Researcher: How does a nanobody grip a site that mixes greasy loop residues and exposed backbone with charged helices? The target is a thioredoxin-like fold domain-containing protein from unclassified Chloroflexota.

Target sequence: MGGLTVGAVRATGGPFRVELFTHPVCQGCREATAALTRLARAGEIELVQWSLAVRSGRARAEETGVTSVPSVVVGAAMRELATRESLEAFLAELRSGALGA

Starting nanobody: QVQLQESGGGLVQAGGSLRLSCAASGRIFGIVIMGWYRQAPGKERELVATITSDGSTEYADSVRGRFTIARDNAKNTVYLQMNSLNPEDTAVYYCNALLRQVGQRSLKLYWGQGTQVTVSS

Computed backbone of the complex, before any changes:
Amino acid sequence: MGGLTVGAVRATGGPFRVELFTHPVCQGCREATAALTRLARAGEIELVQWSLAVRSGRARAEETGVTSVPSVVVGAAMRELATRESLEAFLAELRSGALGA
Amino acid sequence: QVQLQESGGGLVQAGGSLRLSCAASGRIFGIVIMGWYRQAPGKERELVATITSDGSTEYADSVRGRFTIARDNAKNTVYLQMNSLNPEDTAVYYCNALLRQVGQRSLKLYWGQGTQVTVSS
Repeated sequence: MGGLTVGAVRATGGPFRVELFTHPVCQGCREATAALTRLARAGEIELVQWSLAVRSGRARAEETGVTSVPSVVVGAAMRELATRESLEAFLAELRSGALGA
Repeated sequence: QVQLQESGGGLVQAGGSLRLSCAASGRIFGIVIMGWYRQAPGKERELVATITSDGSTEYADSVRGRFTIARDNAKNTVYLQMNSLNPEDTAVYYCNALLRQVGQRSLKLYWGQGTQVTVSS
């Protein structure tokens, strides 16, 4: 939307709110979950998890345009974490504040 | 690559039955969930039924007791048996599948192109 961006929310303080989409049988989801949970425990992000194994998770994925797991949504930004490279790139964005941290 | 193809739609009288099929093809390692959705003119697409690889099912309240979802894992195919049809069931029915392609670490959602079901009064 044309109002406040993720960067503007960051400017007012508080950690990024990261929505992680997963499924129990997804190989890449365990790695993504572990990495993001570590950041959340350290207070660096707020983590919300959605499982596509249940209706509510599938409904949220539809609302946000998520079509694969693992994926993340931060405000209006969406990233597919299909590979270790894409996961590492996202973690780098979070650390550097490139998402408007 | 991965494609889903629906079939079995058509015109049926109220009270009648139809069986929809949806076959997934391509380099598929495994399908986690298959489902049926429908979209009537001017309405948002809504969930009808889902089935997991282990056979667990969910149904929308509007179809519970009238529709039955089933899958044939050997054929990567999902079916929707629709009984006691009424005009409100008229819609394009879409299948989808959350699946892993051979060699991929992620799961991805694929949609079919849809099949028309028309229930006459």

Modeller: It has to cover nonpolar surface without stranding charges or hydrogen-bonding groups away from water. All structures and binding effects here are computed from modelled interfaces, and none is measured. Numbering runs sequentially along each chain, with no antibody scheme.

In the starting model, the binder's CDR3 loop pairs its backbone with the target's Gly28, Thr67 and Val69. CDR1 touches the target's His23 and Val25, while CDR2 reaches its Arg58. Each step mutates the parent sequence, meaning the best binder so far.

Researcher: Does R105N/S106V/L109R give the target a stronger partner than the parent sequence?

Modeller: No, a far weaker one is predicted, so the parent stays. In CDR3, Arg105 forms a salt bridge with the target's Glu31, Ser106 rests on its Ala82, and Leu109 lies against its Thr67. The variant has no reliable pose. Losing the salt bridge or putting a charge beside Thr67 could hurt, but the mutations cannot be judged separately.

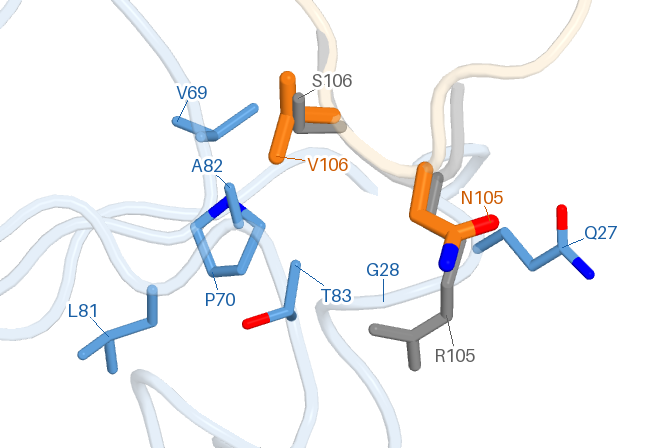
R105N and S106V near the target's Gly28 and Ala82, with old side chains gray, new ones orange and target residues blue. Here and below, any dashes link polar atoms that lie close in one sampled model; the text counts only contacts that most of the models share.

Researcher: Is predicted binding increased, decreased or unchanged by L107R?

Modeller: Greatly decreased. The binder's Leu107 nestles among the target's His23, Cys26 and Val69, and its backbone hydrogen-bonds to that valine. With arginine, no dependable placement emerges. I infer that this largely nonpolar patch offers too little to repay stripping water from a charged group.

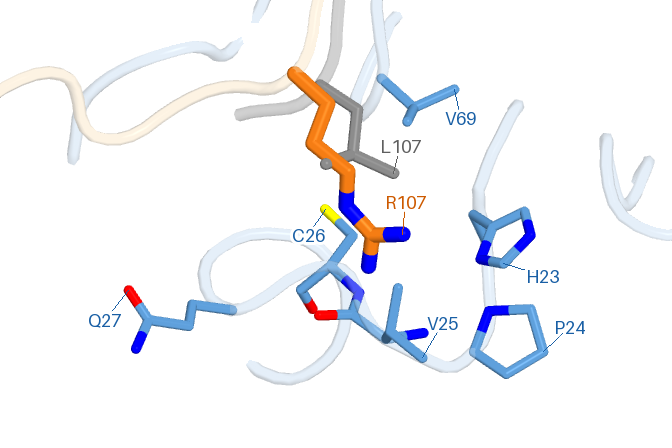
L107R, laid onto the earlier design's pose, with the target's His23, Cys26 and Val69.

Researcher: With L107K, does modelled binding drop?

Modeller: Yes, it drops steeply, and again the pose is uncertain. Lysine is slimmer than arginine but still brings a positive charge to where leucine meets the target's His23, Cys26 and Val69. Both results suggest that a hydrocarbon stem cannot make up for a charged tip here.

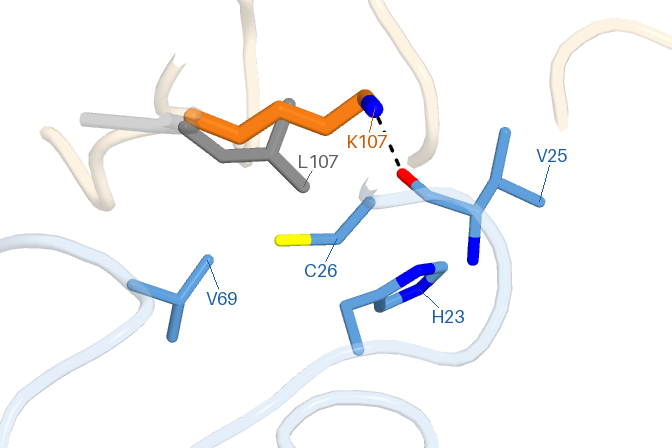
L107K beside the target's His23, Val25, Cys26 and Val69.

Researcher: Up, down or flat: how does V32P/I33L/L109V affect binding?

Modeller: Down, in the prediction, so none of these is kept. In CDR1, Pro32 keeps valine's contacts with the target's His23 and Val25, and Leu33 still touches its Arg58. Val109 retains the packing and backbone bond with the target's Thr67. The binder's Tyr37 even gains a hydrogen bond to the target's Glu62. The contacts do not explain the loss.

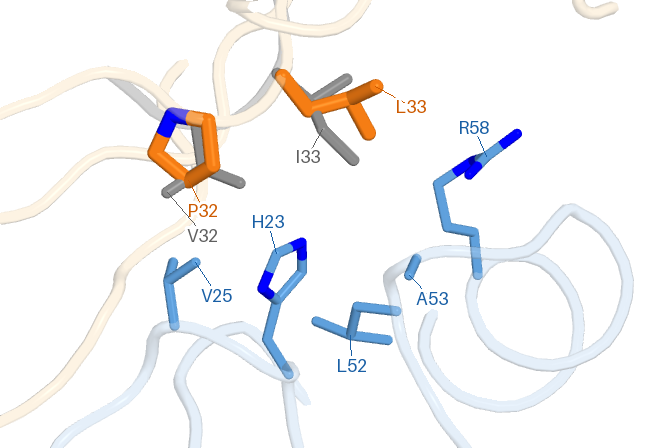
V32P and I33L with the target's His23, Val25, Leu52 and Arg58.

Researcher: Does L98W make a stronger partner?

Modeller: Yes, a far stronger one by prediction, and it becomes the parent sequence. Leu98 in CDR3 touches the target's His23 and Leu52. Tryptophan gives up His23, keeps Leu52 and extends across Val66, Thr67 and Ser68. Its broad ring probably covers loop surface that leucine cannot reach. The binder's Arg105 also picks up the target's Gln27 and no longer sits near the like charge of its Arg84.

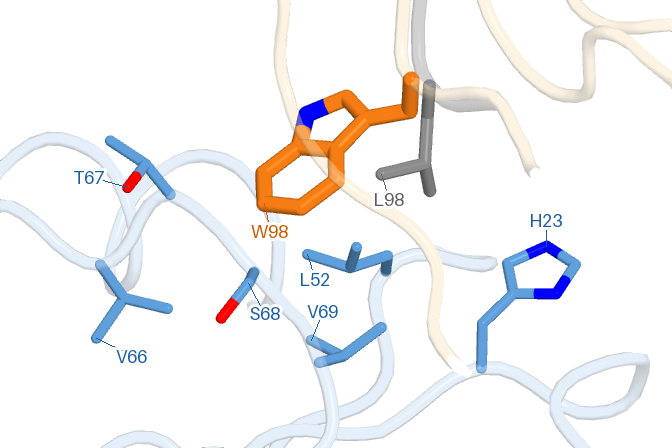
L98W with the target's His23, Leu52, Val66, Thr67 and Ser68.

Researcher: How would you classify the effect of E58K?

Modeller: Predicted binding is decreased, and the tryptophan parent stays. In that parent, Glu58 of CDR2 forms salt bridges with the target's Arg55 and Arg58. Lysine makes no lasting contact, as one might expect of a positive charge facing arginines. The binder's Arg105 also loses the target's Gln27 and returns to the vicinity of its Arg84.

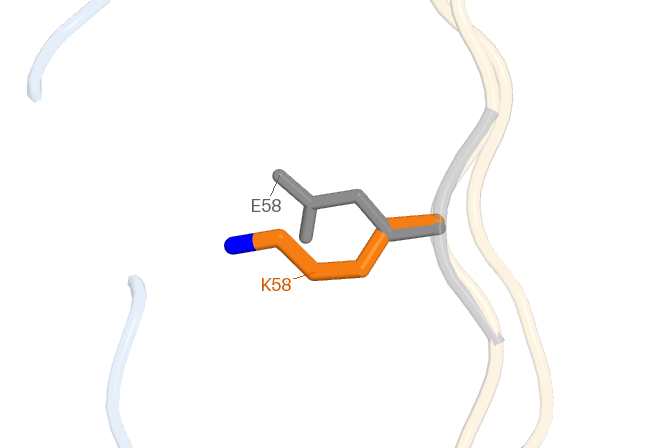
E58K, with the old binder laid onto the new pose and no target residue close enough to draw.

Researcher: Judge V32T/E58Q/L109G: does binding drop?

Modeller: Yes, the predicted drop is large, with no trustworthy pose. Threonine adds a hydroxyl where Val32 meets the target's His23. Glutamine removes the charge that pairs with the target's arginines, and glycine removes the side chain lying on its Thr67. Any of these could contribute.

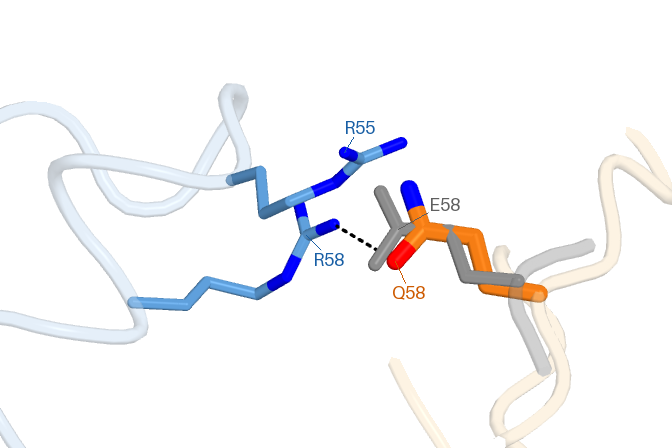
E58Q with the target's Arg55 and Arg58.

Researcher: Which way does L107G move binding?

Modeller: Far down, according to the model. In this parent, Leu107 contacts the target's His23, Val25, Cys26 and Val69, whereas the glycine variant cannot be placed with confidence. Glycine adds no charge, so the likely costs are an empty patch and a floppier CDR3.

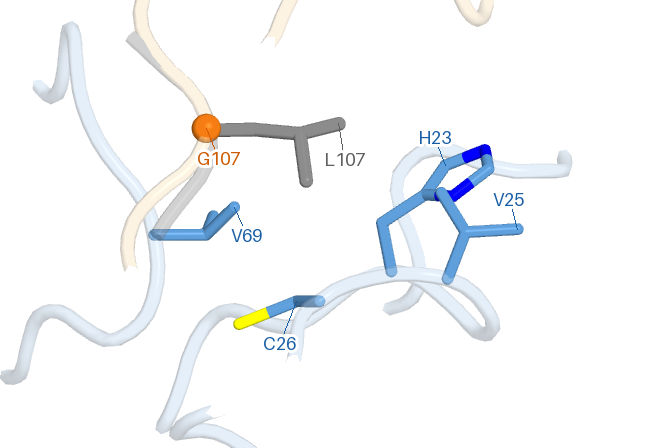
L107G with the target's His23, Val25, Cys26 and Val69.

Researcher: Does V32A give the target a stronger partner?

Modeller: No, a roughly equivalent one is predicted, and the parent is unchanged. Alanine touches the target's His23 just as valine does. Valine's extra methyl groups seem to add little at this CDR1 position.

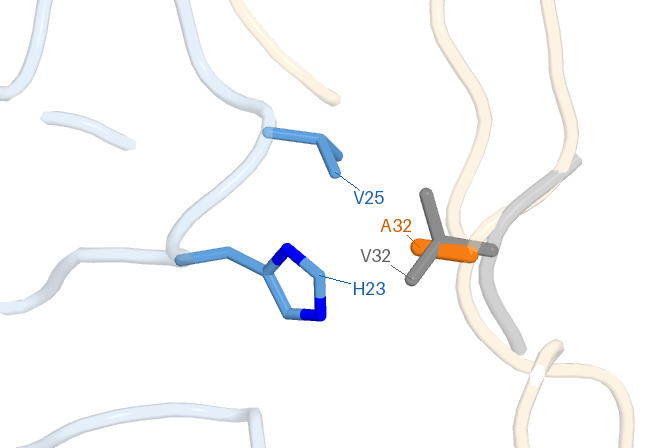
V32A beside the target's His23 and Val25.

Researcher: Does W98S leave binding increased, decreased or unchanged?

Modeller: Sharply decreased, in the prediction. The binder loses the ring spanning the target's Leu52, Val66, Thr67 and Ser68, and no convincing pose remains. A small polar serine presumably cannot cover that surface, which supports the idea that Trp98 is an anchor.

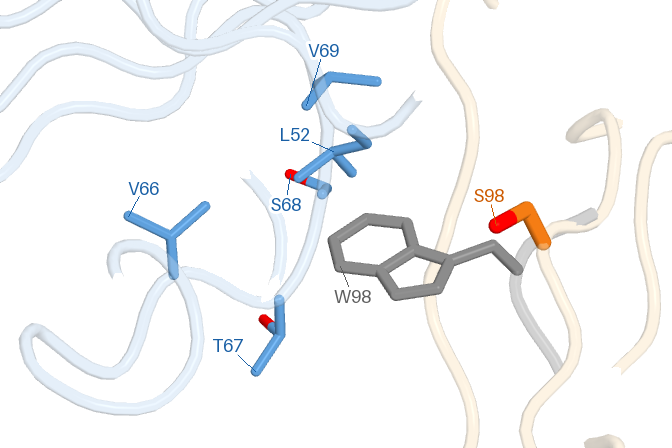
W98S with the target's Leu52, Val66, Thr67, Ser68 and Val69.

Researcher: Does binding drop with V32P alone?

Modeller: No, predicted binding climbs, and Pro32 joins Trp98 in the parent sequence. Valine here touches only the target's His23, while proline reaches Val25 too. Its ring may also stiffen CDR1 in a useful shape. The earlier combination containing V32P fares worse, but it has other mutations and lacks Trp98, so a losing group need not condemn each member.

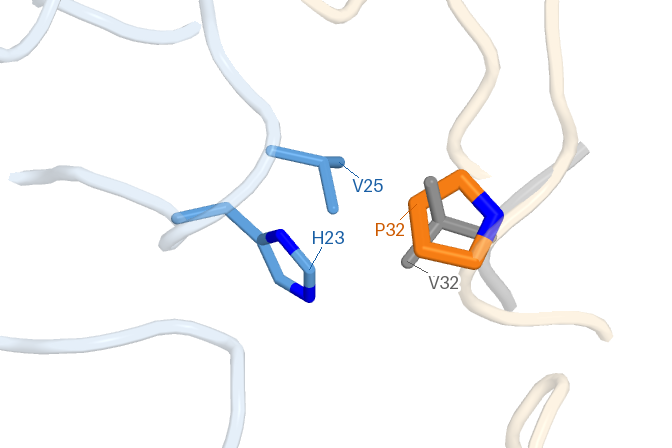
V32P beside the target's His23 and Val25.

Researcher: Up, down or flat for L107I?

Modeller: About flat by prediction, so leucine stays. Isoleucine preserves the packing against the target's His23, Val25 and Val69, along with the backbone bond to Val69. It also touches Cys26, without evident benefit. The patch appears to accept either branching pattern in a nonpolar side chain of this size.

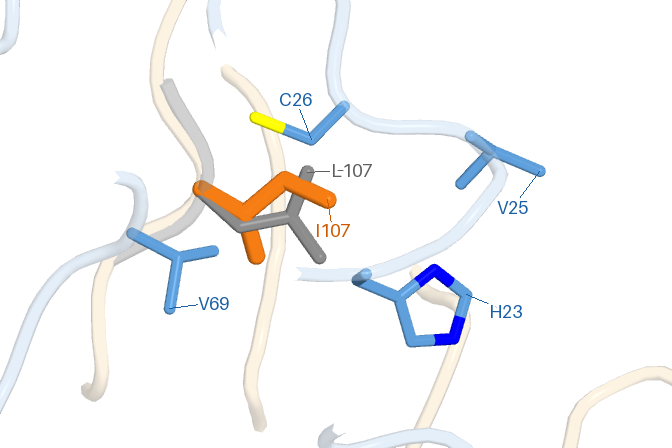
L107I with the target's His23, Val25, Cys26 and Val69.

Researcher: Now that the parent carries Pro32, does L107G make a stronger partner?

Modeller: No, a far weaker one is predicted. This time glycine is seen keeping the backbone hydrogen bond to the target's Val69, while the packing on His23, Val25 and Val69 disappears. That suggests backbone pairing is not enough without the side chain.

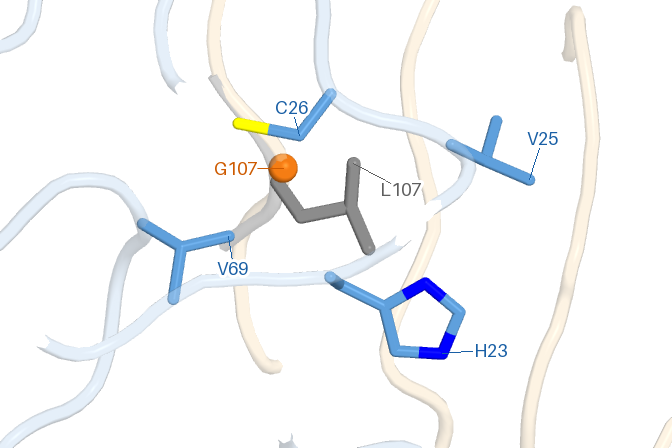
L107G in the Pro32 parent, with the target's His23, Val25, Cys26 and Val69.

Researcher: Classify the effect of T52L on binding.

Modeller: Strongly decreased in the model, so threonine stays. Thr52 in CDR2 only grazes the target's Arg58, and leucine merely brushes that residue and Ala53. Elsewhere, the binder's Pro32 loses the target's His23 and Val25, and Arg105 stops packing against its Gly28. The larger side chain may shift CDR2 or the whole binder, spoiling distant contacts.

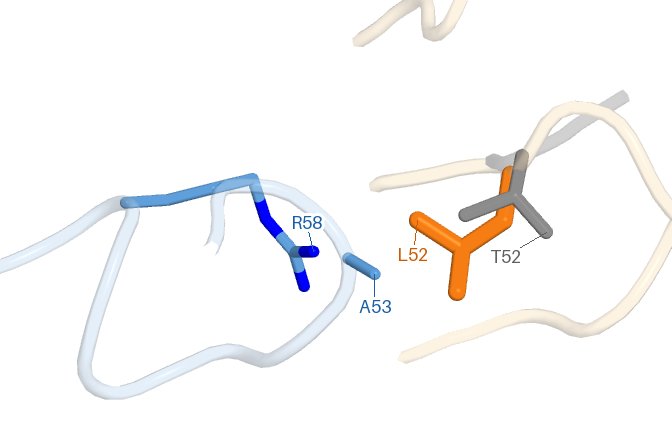
T52L near the target's Ala53 and Arg58.

Researcher: With G30L/E58D/R100L, does binding drop?

Modeller: No, it is predicted to climb, and all these mutations enter the parent sequence. Gly30 in CDR1 has no stable contact, whereas leucine settles on the target's Val25. The shorter Asp58 keeps the salt bridge to the target's Arg58 and still rests against its Arg55, though that salt bridge is gone. In CDR3, Leu100 trades arginine's hydrogen bond with the target's Gln27 for a glancing touch on Val25.

The binder's Pro32 also loses Val25, and Arg105 loses a backbone bond to Gln27. New nonpolar cover on Val25 may outweigh these losses, but no mutation can be credited alone.

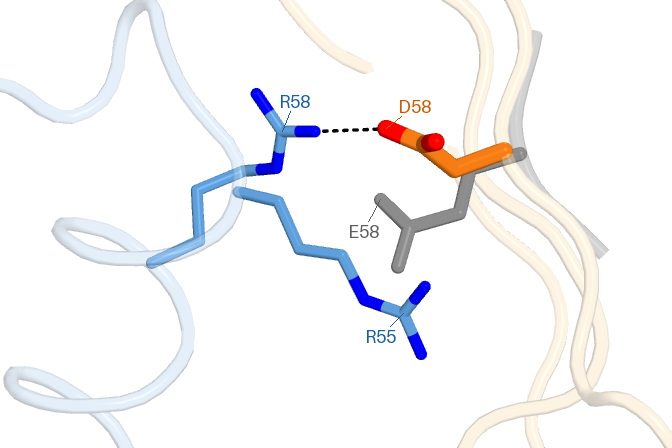
E58D with the target's Arg55 and Arg58.

Researcher: Is binding up, down or flat with P32L/W98G/L100D?

Modeller: Far down by prediction, and the pose is unresolved. Leucine replaces the rigid proline at the target's His23, glycine removes the ring over its Leu52 and Val66 to Ser68, and aspartate puts a charge near its Val25. Given W98S, losing tryptophan is a likely cause, though the others may contribute.

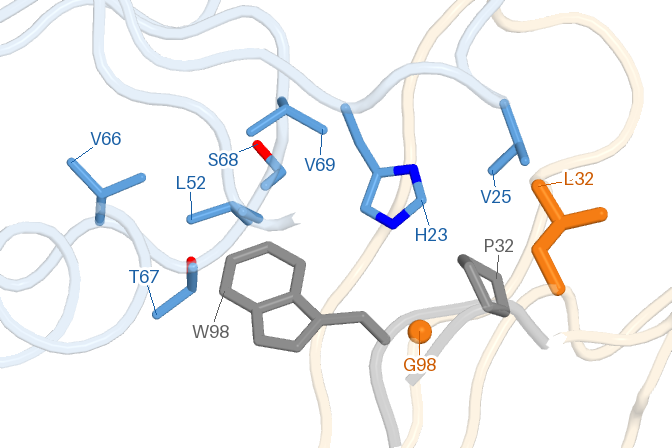
W98G and P32L with the target's His23, Val25, Leu52 and Val66 to Val69.

Researcher: Does T50A/W98M/L100Y give the target a stronger partner?

Modeller: No, a much weaker one is predicted, with no secure placement, so the parent stands. Alanine trims the CDR2 threonine resting on the target's Arg58, and tyrosine adds bulk near its Val25. Methionine is nonpolar but lacks the flat face that tryptophan lays across the target's loop. That may matter, but this step does not isolate it.

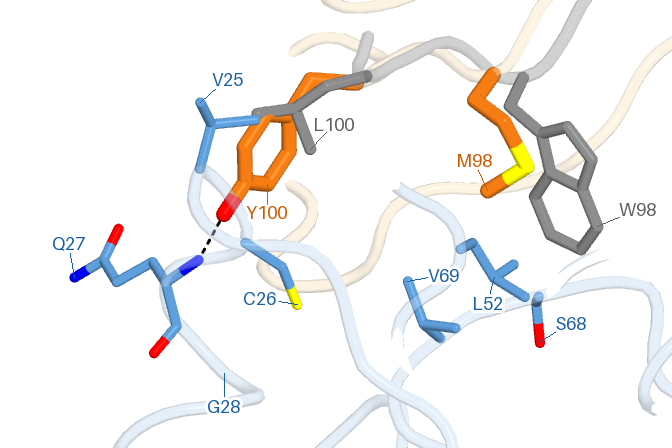
W98M and L100Y with the target's Val25, Gln27, Leu52, Ser68 and Val69.

Researcher: Which design comes out best overall?

Modeller: The one carrying G30L/V32P/E58D/L98W/R100L. Its modelled interface is confident, and it is predicted to bind far better than the starting nanobody.

Final sequence: QVQLQESGGGLVQAGGSLRLSCAASGRIFLIPIMGWYRQAPGKERELVATITSDGSTDYADSVRGRFTIARDNAKNTVYLQMNSLNPEDTAVYYCNAWLLQVGQRSLKLYWGQGTQVTVSS

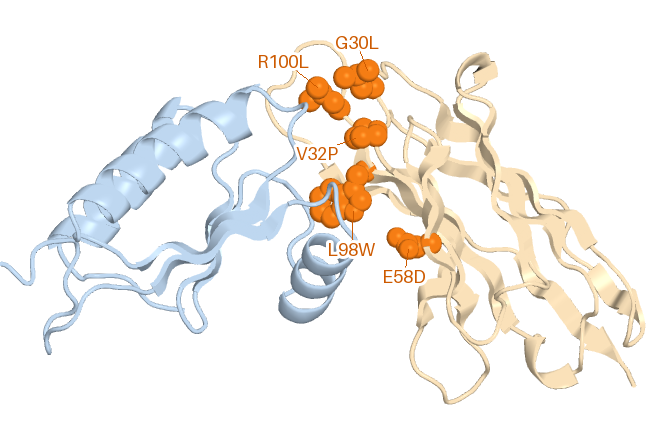
The whole final complex, with the target pale blue, the binder pale orange and side chains that differ from the start as orange spheres.

Researcher: What does this target want from a binder?

Modeller: The predictions favor a CDR3 with well-fitted hydrophobic anchors. Position 98 does best with tryptophan, spread over the target's Leu52 and Val66 to Ser68. Position 107 suits leucine or isoleucine against the target's His23 and Val69. Around them, the binder's Arg105, Leu107 and Leu109 pair backbones with the target's Gly28, Val69 and Thr67, and Arg105 forms a salt bridge with its Glu31. Positions 105 and 109 change only in combinations, so their side-chain needs are less certain.

In CDR1, the predictions favor proline at 32 beside the target's His23. Leucines at 30 and 100 near its Val25 are supported only as a group with Asp58. Binder position 58 suits an acid facing the target's Arg55 and Arg58.

They argue against a positive charge at binder positions 58 or 107, glycine at 107, a small residue at 98, and leucine's added bulk at 52.